Side-chain swaps in a nanobody designed against a DUF1488 protein

The starting design is a nanobody (VHH) of 118 residues, modelled against a DUF1488 family protein from Sphingomonas. Every structure and binding outcome here comes from computation, and none from experiment.

Target sequence: MASSLVIDQNSLTDNDRERQVEFTAEIDGDDRDFAVKYAVLKELSGDEPEDDALELFERFSDEIVDVCAEAAMKKPSASLIVIDEGDLE

Starting design: EVQLVESGGGLVQPGGSLRLSCTASGMTFENRTSGWYRQAPGNQRELAATISLRGRINYADSVKGRFTISRDKNTVYLQMNSLKPEDTAVYYCHLADPVGRFRVLIYWGQGTQVTVSS

The predicted pose of the binder on its target:
């Protein structure tokens, strides 16, 4: 039986002040809140985000959904799951 | 249909070794995150070792230095050395398949029991 994670793309918000992309994702029918730090986008792309955080997020969406699923399994009771560069390792 | 089949589990004394294998059919491990999670009775399933879609390897702190993950086209392996009673669990192979820009499906095997007992 497969599990799934689906990011709600209409919830994507670029929070430049907090330097993160915020969103909700459905994990096996339950909504969870996420934030992906710009540092993750920098690690994936090789470049610091400069007004293109959402474009980088979409470009590396395969890697991002993968790490989000892993993080959710590690933090099953967190109200907000924050993904930083340490989650890439 | 995608199927993952684990093998290599069993009963071993503390300090012993086991090698787990997981064979995939219907899909390959190429360019996909795969690895091993484990679940002891009464606990949540936890990461043991993974290989990311780009080839980065992650280990749980509790197994680092003792477990080694590797893979071929259709098989992912977990070499487990210096086994401890706290490693006793059902070990599950997994495969993550991105099916769209914002969606990932995670496939699981049936599990193989590892028991470390003196």
């Amino acid at each position: 039986m497969a599990s799934s994670l689906v990011i709600d793309q209409n919830s994507l918000t670029d929070n430049d002040r907090e330097r993160q992309v915020e969103f909700t994702a459905e994990i096996d029918g339950d909504d969870r809140d996420f934030a992906v730090k710009y540092a993750v986008l920098k690690e994936l792309s090789g470049d610091e985000p400069e007004d293109d955080a959402l474009e980088l997020f979409e470009r590396f969406s395969d890697e991002i959904v993968d790490v989000c699923a892993e993080a959710a399994m590690k933090k099953p009771s967190a109200s907000l799951i924050v993904i930083d560069e340490g989650d890439l390792e | 249909e995608v199927q993952l089949v684990e093998s290599g589990g069993g009963l071993v004394q503390p300090g012993g070794s086991l090698r787990l294998s997981c064979t995939a059919s219907g899909m390959t491990f190429e360019n996909r995150t795969s690895g091993w999670y484990r679940q002891a009775p009464g606990n949540q399933r936890e990461l043991a070792a993974t290989i990311s879609l780009r080839g980065r390897i992650n280990y749980a702190d509790s197994v680092k230095g003792r477990f080694t993950i590797s893979r071929d086209k259709n098989t992912v392996y977990l070499q487990m050395n210096s086994l401890k009673p706290e490693d006793t669990a059902v070990y599950y192979c997994h495969l993550a398949d991105p099916v769209g820009r914002f969606r990932v499906l995670i496939y699981w095997g049936q599990g193989t029991q590892v028991t470390v007992s003196s």

Residues are numbered sequentially along each chain, without an antibody numbering scheme. The binder's CDR3 lies along the target's N-terminal strand, where Phe102, Val104 and Ile106 form backbone hydrogen bonds with the target's Ile7, Leu5 and Ser3. The binder also faces an acidic helical stretch: its Arg101 pairs with Glu58, its Arg54 with Glu63, and its Thr33 hydrogen-bonds to Asp66. Framework residues Tyr37 and Trp108 rest on the target's Met73.

Each candidate is made from, and compared with, the working design, meaning the best one so far.

1. L53S and I106V raise a flag for a possible large loss of affinity. Beforehand, the binder's Leu53 in CDR2 touches the target's Glu63, and its Ile106 in CDR3 touches Met73. Afterwards, the complex cannot be modelled reliably. Both swaps remove nonpolar surface, which may matter, but their effects cannot be separated. Neither is kept.

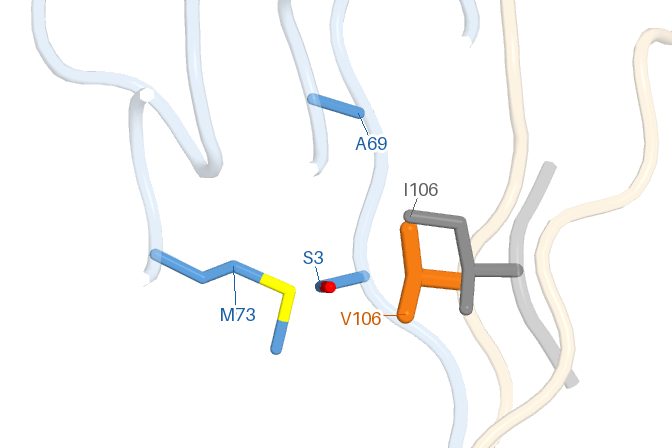
I106V near the target's Ser3, Ala69 and Met73, with the old side chain gray, the new one orange and target residues blue. Throughout, dashed lines are the polar contacts of just the one model drawn; the text goes by what most predictions agree on, which may be fewer bonds.

2. Per the model, V104F with Y107L probably lowers affinity sharply. In CDR3, Val104 sits against the target's Leu5 and Val65, while Tyr107 covers its Ala2. The candidate has no trustworthy placement. A phenyl ring may be too large for the valine's space, though the loss of the tyrosine could also contribute. Both swaps are dropped.

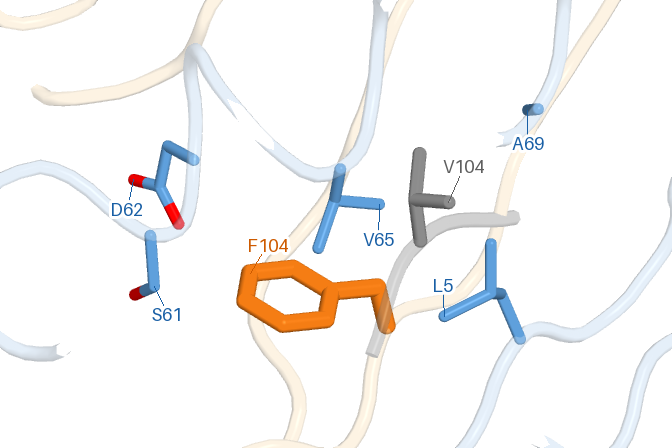
V104F beside the target's Leu5, Val65 and Ala69.

3. Modeling suggests that with V104Y alone the binder loses much of its affinity. Again no dependable complex emerges. Valine is compact, favors strand conformations and matches the target's nonpolar Leu5 and Val65. Since both aromatic replacements appear in poorly placed candidates, the likely reading is that this site has little spare room. Val104 stays.

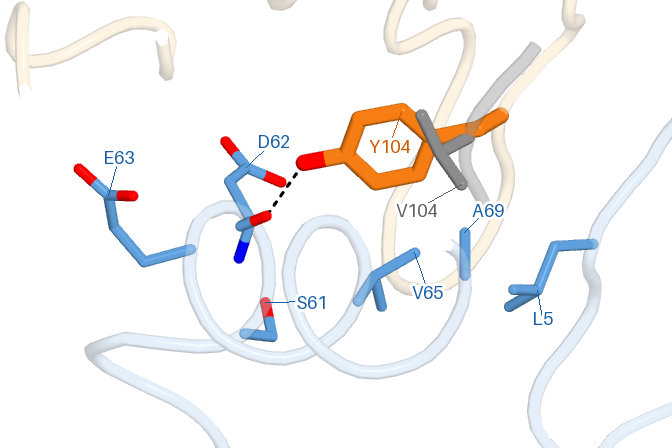
V104Y beside the target's Leu5, Asp62 and Val65.

4. There is reason to expect that N58K with R103E makes binding stronger. In CDR2, Asn58 only grazes the target's Glu70 and Glu89. Lys58 forms a salt bridge with Glu70, hydrogen-bonds to the backbone of Asp87 and lies against Glu89. In CDR3, Glu103 touches the target's Val6 just as Arg103 does. A long, positive side chain suits the acidic patch, making lysine the plausible contributor, but neither swap is tested alone. Both enter the working design.

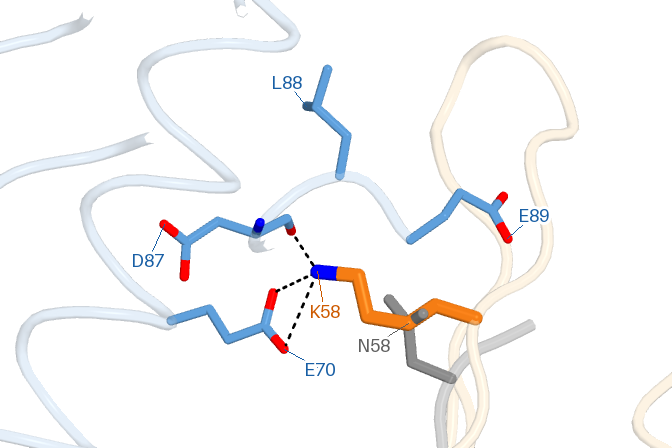
N58K among the target's Glu70, Asp87, Leu88 and Glu89.

5. F102Y and I106G are flagged for a possible steep drop in affinity. The binder's Phe102 nestles among the target's Ile7, Gln9, Leu12, Phe57, Glu58 and Ser61, and Ile106 now contacts the target's Ala69. With the swaps, the binder's placement becomes uncertain. Tyrosine adds a hydroxyl to a partly nonpolar pocket, while glycine removes a side chain and may loosen the strand. Neither is carried forward.

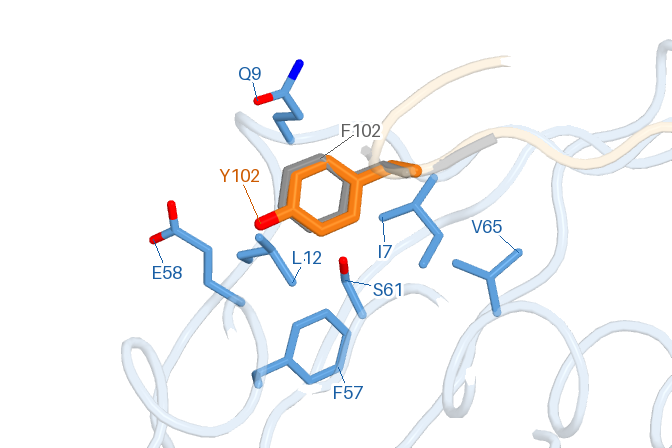
F102Y near the target's Ile7, Gln9, Leu12 and Phe57.

6. According to the model, F102Y by itself probably leaves affinity about the same. Tyr102 keeps the backbone bond to the target's Ile7 and most pocket contacts, except Glu58. Elsewhere, the binder's Gln44 reaches Pro76, and its Thr33 fits less closely against Asp66. The hydroxyl seems tolerated, which points to I106G as the main problem in the previous candidate. Phe102 remains.

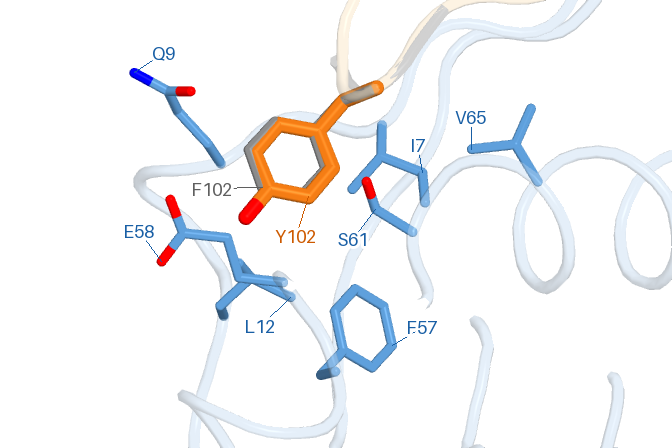
F102Y with the target's Ile7, Leu12, Phe57 and Ser61.

7. Modeling suggests that the binder loses affinity with R54Y. In the working design, Arg54 of CDR2 forms salt bridges with the target's Asp62 and Glu63. Tyr54 still touches Glu63 but has no positive charge to offer, and the binder's neighboring Leu53 loses contact with that glutamate. The missing charge pairing is the likely cause, and Arg54 stays.

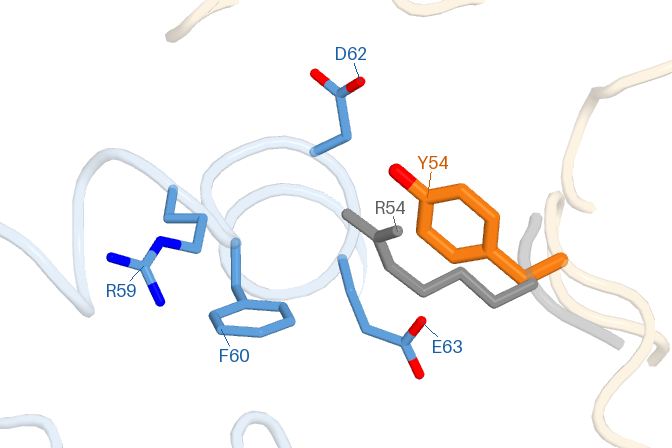
R54Y facing the target's Asp62 and Glu63.

8. F102N together with Y107W can be expected to make binding much weaker. Asn102 keeps the backbone bond to the target's Ile7 and hydrogen-bonds to Gln9, but no longer reaches Leu12, Phe57, Glu58 or Ser61. Trp107 adds the target's Met1 to the existing Ala2 contact. A small polar side chain leaving the pocket underfilled is the likelier explanation, although the tryptophan cannot be cleared. Both are discarded.

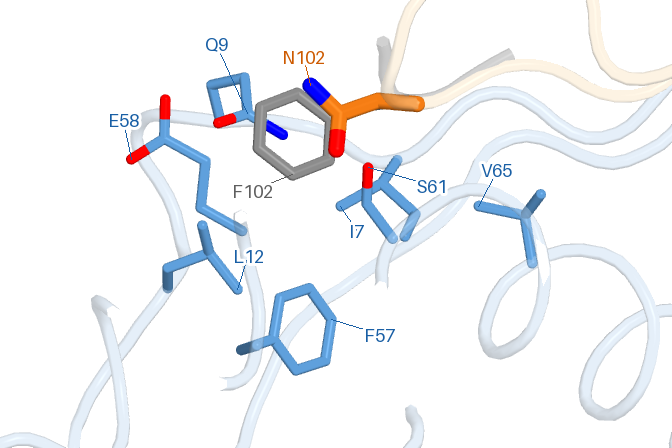
F102N near the target's Ile7, Gln9, Leu12 and Phe57.

9. A96L is flagged for a possible affinity gain. At the base of CDR3, Ala96 scarcely reaches the target's Asp66, whereas Leu96 rests against it. The binder's Ile106 also gains side-chain contact with Ser3. Even a charged residue offers surface to lean on, and the longer leucine probably fills a gap beside the helix. The swap joins the working design.

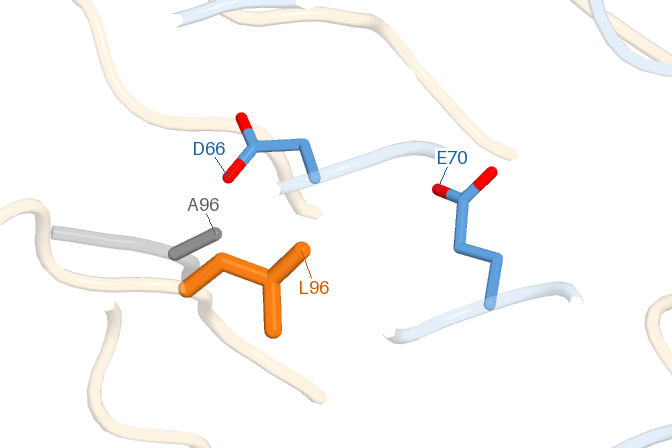
A96L beside the target's Asp66 and Glu70.

10. Per the model, R54E probably lowers affinity. The binder gives up its salt bridges to the target's Asp62 and Glu63 and places a negative charge close to Glu63. Its Leu53 also loses contact with Glu63, and its Arg101 loses a backbone hydrogen bond to Ser61. Together with R54Y, this suggests that positive charge is what matters here. Arg54 is retained.

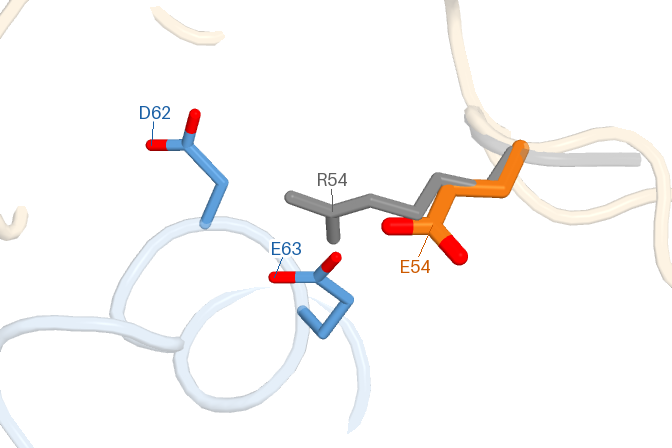
R54E facing the target's Asp62 and Glu63.

11. Modeling indicates that L105F costs the binder affinity. In the CDR3 strand, leucine and phenylalanine both lie against the target's Ser4, and the candidate even gains hydrogen bonds from the binder's Tyr37 and His94 to Glu70. The contacts do not explain the result. Leu105 stays.

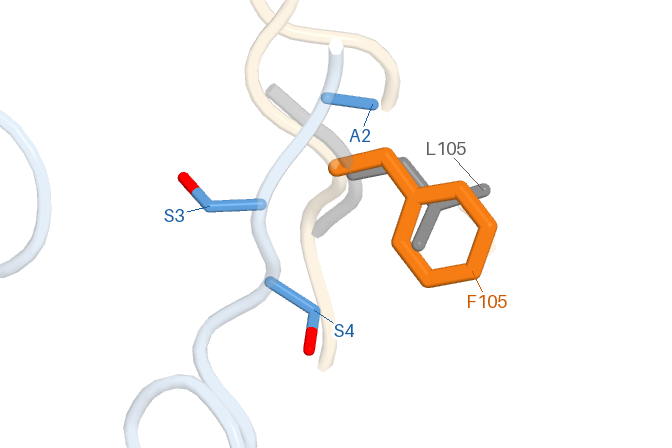
L105F alongside the target's Ala2, Ser3 and Ser4.

12. There is reason to expect that I106E makes binding far weaker. The binder's Ile106 pairs with the backbone of the target's Ser3 and sits against Ser3 and Ala69. With glutamate, no convincing complex is found. A charge is probably costly in this fairly nonpolar spot on an acidic target. The earlier valine and glycine candidates also fit a need for nonpolar bulk, so Ile106 is kept.

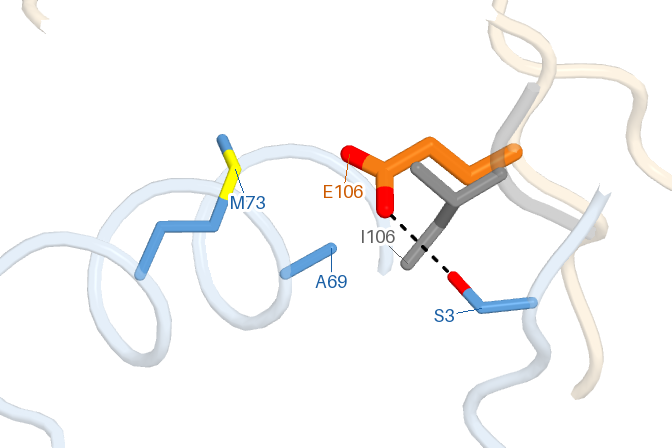
I106E near the target's Ser3, Ala69 and Met73.

13. F102W is flagged as possibly making no difference to affinity. Trp102 keeps the backbone bond to the target's Ile7, hydrogen-bonds to Gln9, and reaches Leu12 and Glu58, which Phe102 misses in the current working design. Meanwhile, the binder's Arg101 loses its links to Glu58 and Ser61. Gains and losses may cancel, and the pocket appears to accept different aromatic rings. The swap is not adopted.

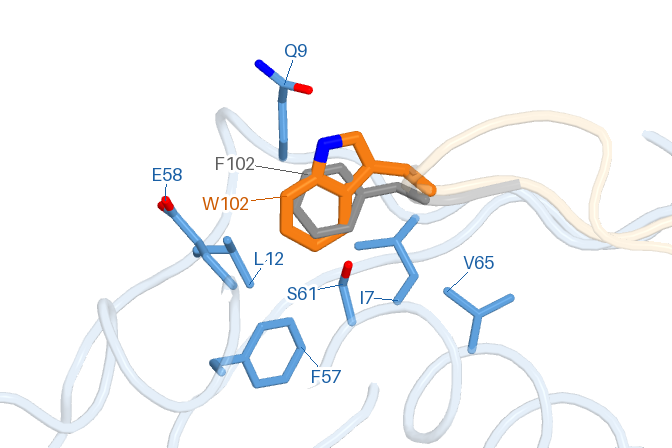
F102W among the target's Ile7, Gln9, Leu12, Phe57 and Glu58.

14. In the model, L53R with K58Y probably reduces affinity. The binder's Leu53 touches the target's Asp62 and Glu63. Arg53 adds salt bridges to Asp62 and Asp66, but the neighboring Arg54 loses its own to Asp62. Tyr58 touches the target's Lys74 and gives up the lysine's links to Glu70, Asp87 and Glu89. Those losses may outweigh a charge pairing that is partly just relocated, though neither swap is isolated. Both are dropped.

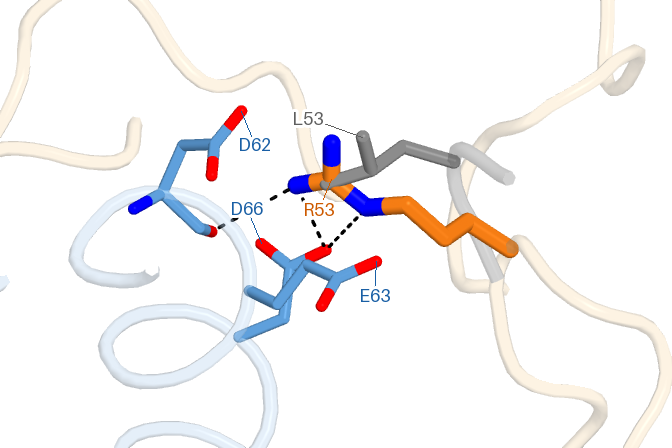
L53R near the target's Asp62, Glu63 and Asp66.

15. Modeling suggests that with L53F and I106Y the binder roughly retains its affinity. Phe53 extends the leucine's contacts to the target's Asp66. Tyr106 preserves the Ser3 pairing, reaches the target's Ser4 and Met73, and hydrogen-bonds to the backbone of Ala69. However, the binder's Arg54 loses its bridge to Asp62, and its Arg101 loses the bond to Ser61. Both sites seem to have room for a ring, with no net benefit as a pair. The working design is unchanged.

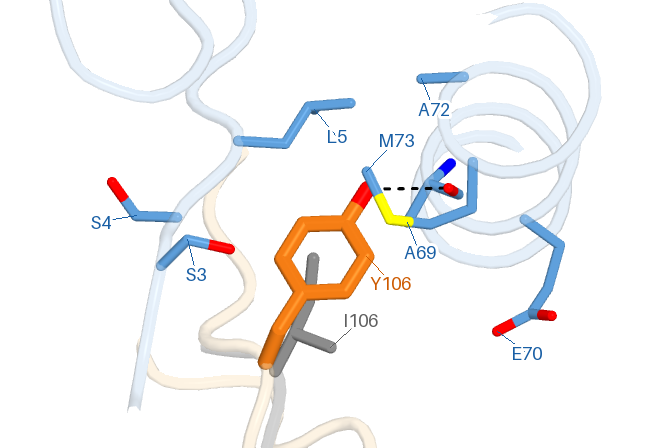
I106Y with the target's Ser3, Ser4, Ala69 and Met73.

16. T33K combined with F102W is expected to make binding weaker. In CDR1, Lys33 trades the threonine's hydrogen bond to the target's Asp66 for side-chain contact there and a salt bridge to Glu70. Trp102 makes the same contacts as in its neutral solo test, so the lysine is the likely cause. A short hydrogen-bond donor may suit Asp66 better, and the binder's Lys58 already pairs with Glu70 in the working design. Neither swap is kept.

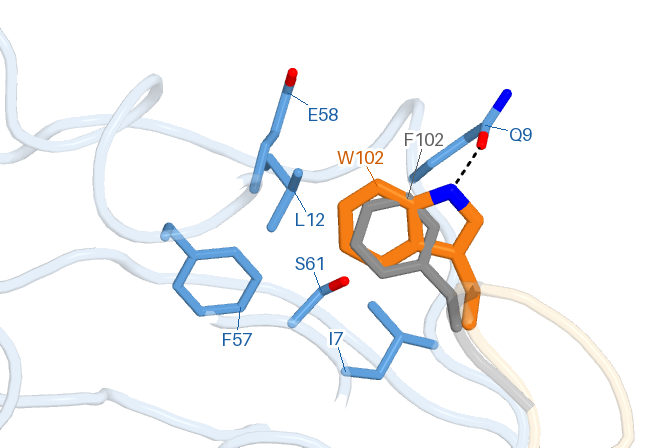
F102W near the target's Gln9, Leu12, Phe57 and Ser61.

17. P98N draws a flag for a possible gain in affinity. Pro98 of CDR3 has no consistent target contact in the working design. Asn98 hydrogen-bonds to the target's Asp66 and the backbone of Asp62, probably helped by amide hydrogens that proline lacks. The binder's Ser52 gains a hydrogen bond to Glu63 as its Leu53 and Arg54 ease off that residue, and its Arg56 and Phe102 reach Leu88 and Leu12, respectively. The swap is carried forward.

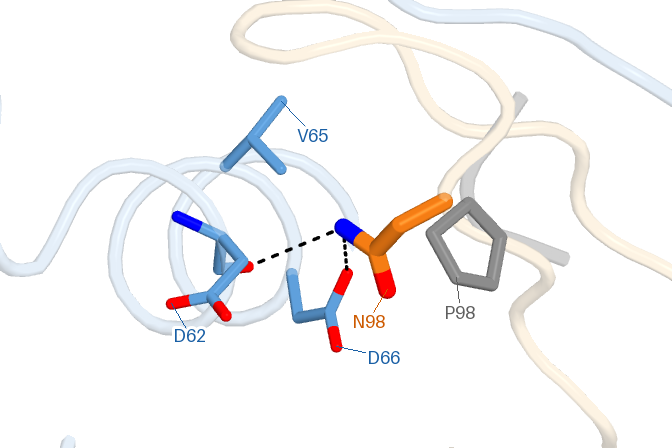
P98N beside the target's Asp62, Val65 and Asp66.

18. Per the model, T33S with R101A probably has little effect on affinity. Ser33 keeps the threonine's contacts with the target's Asp66. Ala101 keeps the backbone bond to the target's Ser61 but loses the Glu58 salt bridge. The binder's Arg56 and Lys58 also lose bridges, while its Tyr37 gains a hydrogen bond to Glu70 and its Leu53 and Arg54 settle back against Glu63. The Glu58 bridge appears dispensable in this combination. Neither swap is adopted.

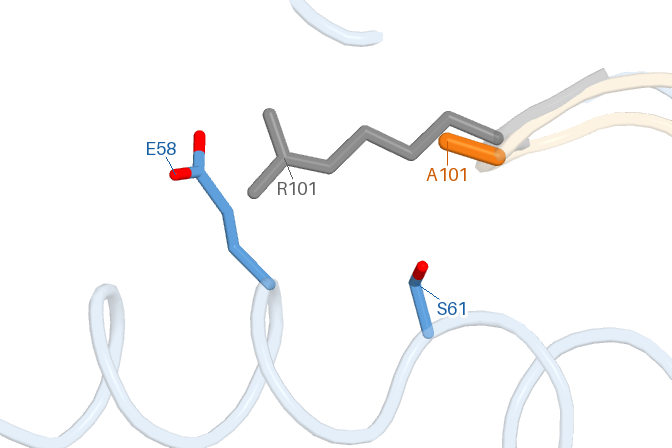
R101A near the target's Glu58 and Ser61.

The best design overall is candidate 17, which carries N58K, R103E, A96L and P98N. It is predicted to bind far better than the start, and its interface is modelled with confidence.

Final design: EVQLVESGGGLVQPGGSLRLSCTASGMTFENRTSGWYRQAPGNQRELAATISLRGRIKYADSVKGRFTISRDKNTVYLQMNSLKPEDTAVYYCHLLDNVGRFEVLIYWGQGTQVTVSS

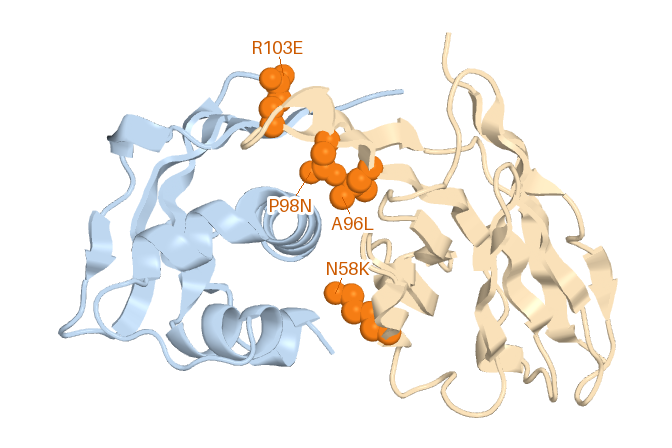
The whole final complex, with the target pale blue, the binder pale orange and the side chains that differ from the start as orange spheres.

The predictions favor a binder that pairs its CDR3 backbone with the target's N-terminal strand through positions 102, 104 and 106. Position 102 wants an aromatic ring for the pocket around the target's Ile7, Leu12 and Phe57, with phenylalanine, tyrosine and tryptophan about equal. Position 104 favors compact valine, and 105 favors leucine over phenylalanine. Position 106 suits isoleucine, with tyrosine apparently tolerated.

Along the target's acidic face, the predictions favor the binder's Arg54 against Asp62 and Glu63, and its Lys58, tested together with Glu103, against Glu70 and the C-terminal residues. Around the target's Asp66, they favor a short hydroxyl side chain at binder position 33, leucine at 96 and asparagine at 98.

They argue against rings at 104, glutamate or glycine at 106, removing the positive charge at 54, and probably a small polar residue at 102. Extra positive charge is no general remedy on this acidic target: the candidates carrying Lys33 or Arg53 form new salt bridges and are still predicted to bind more weakly.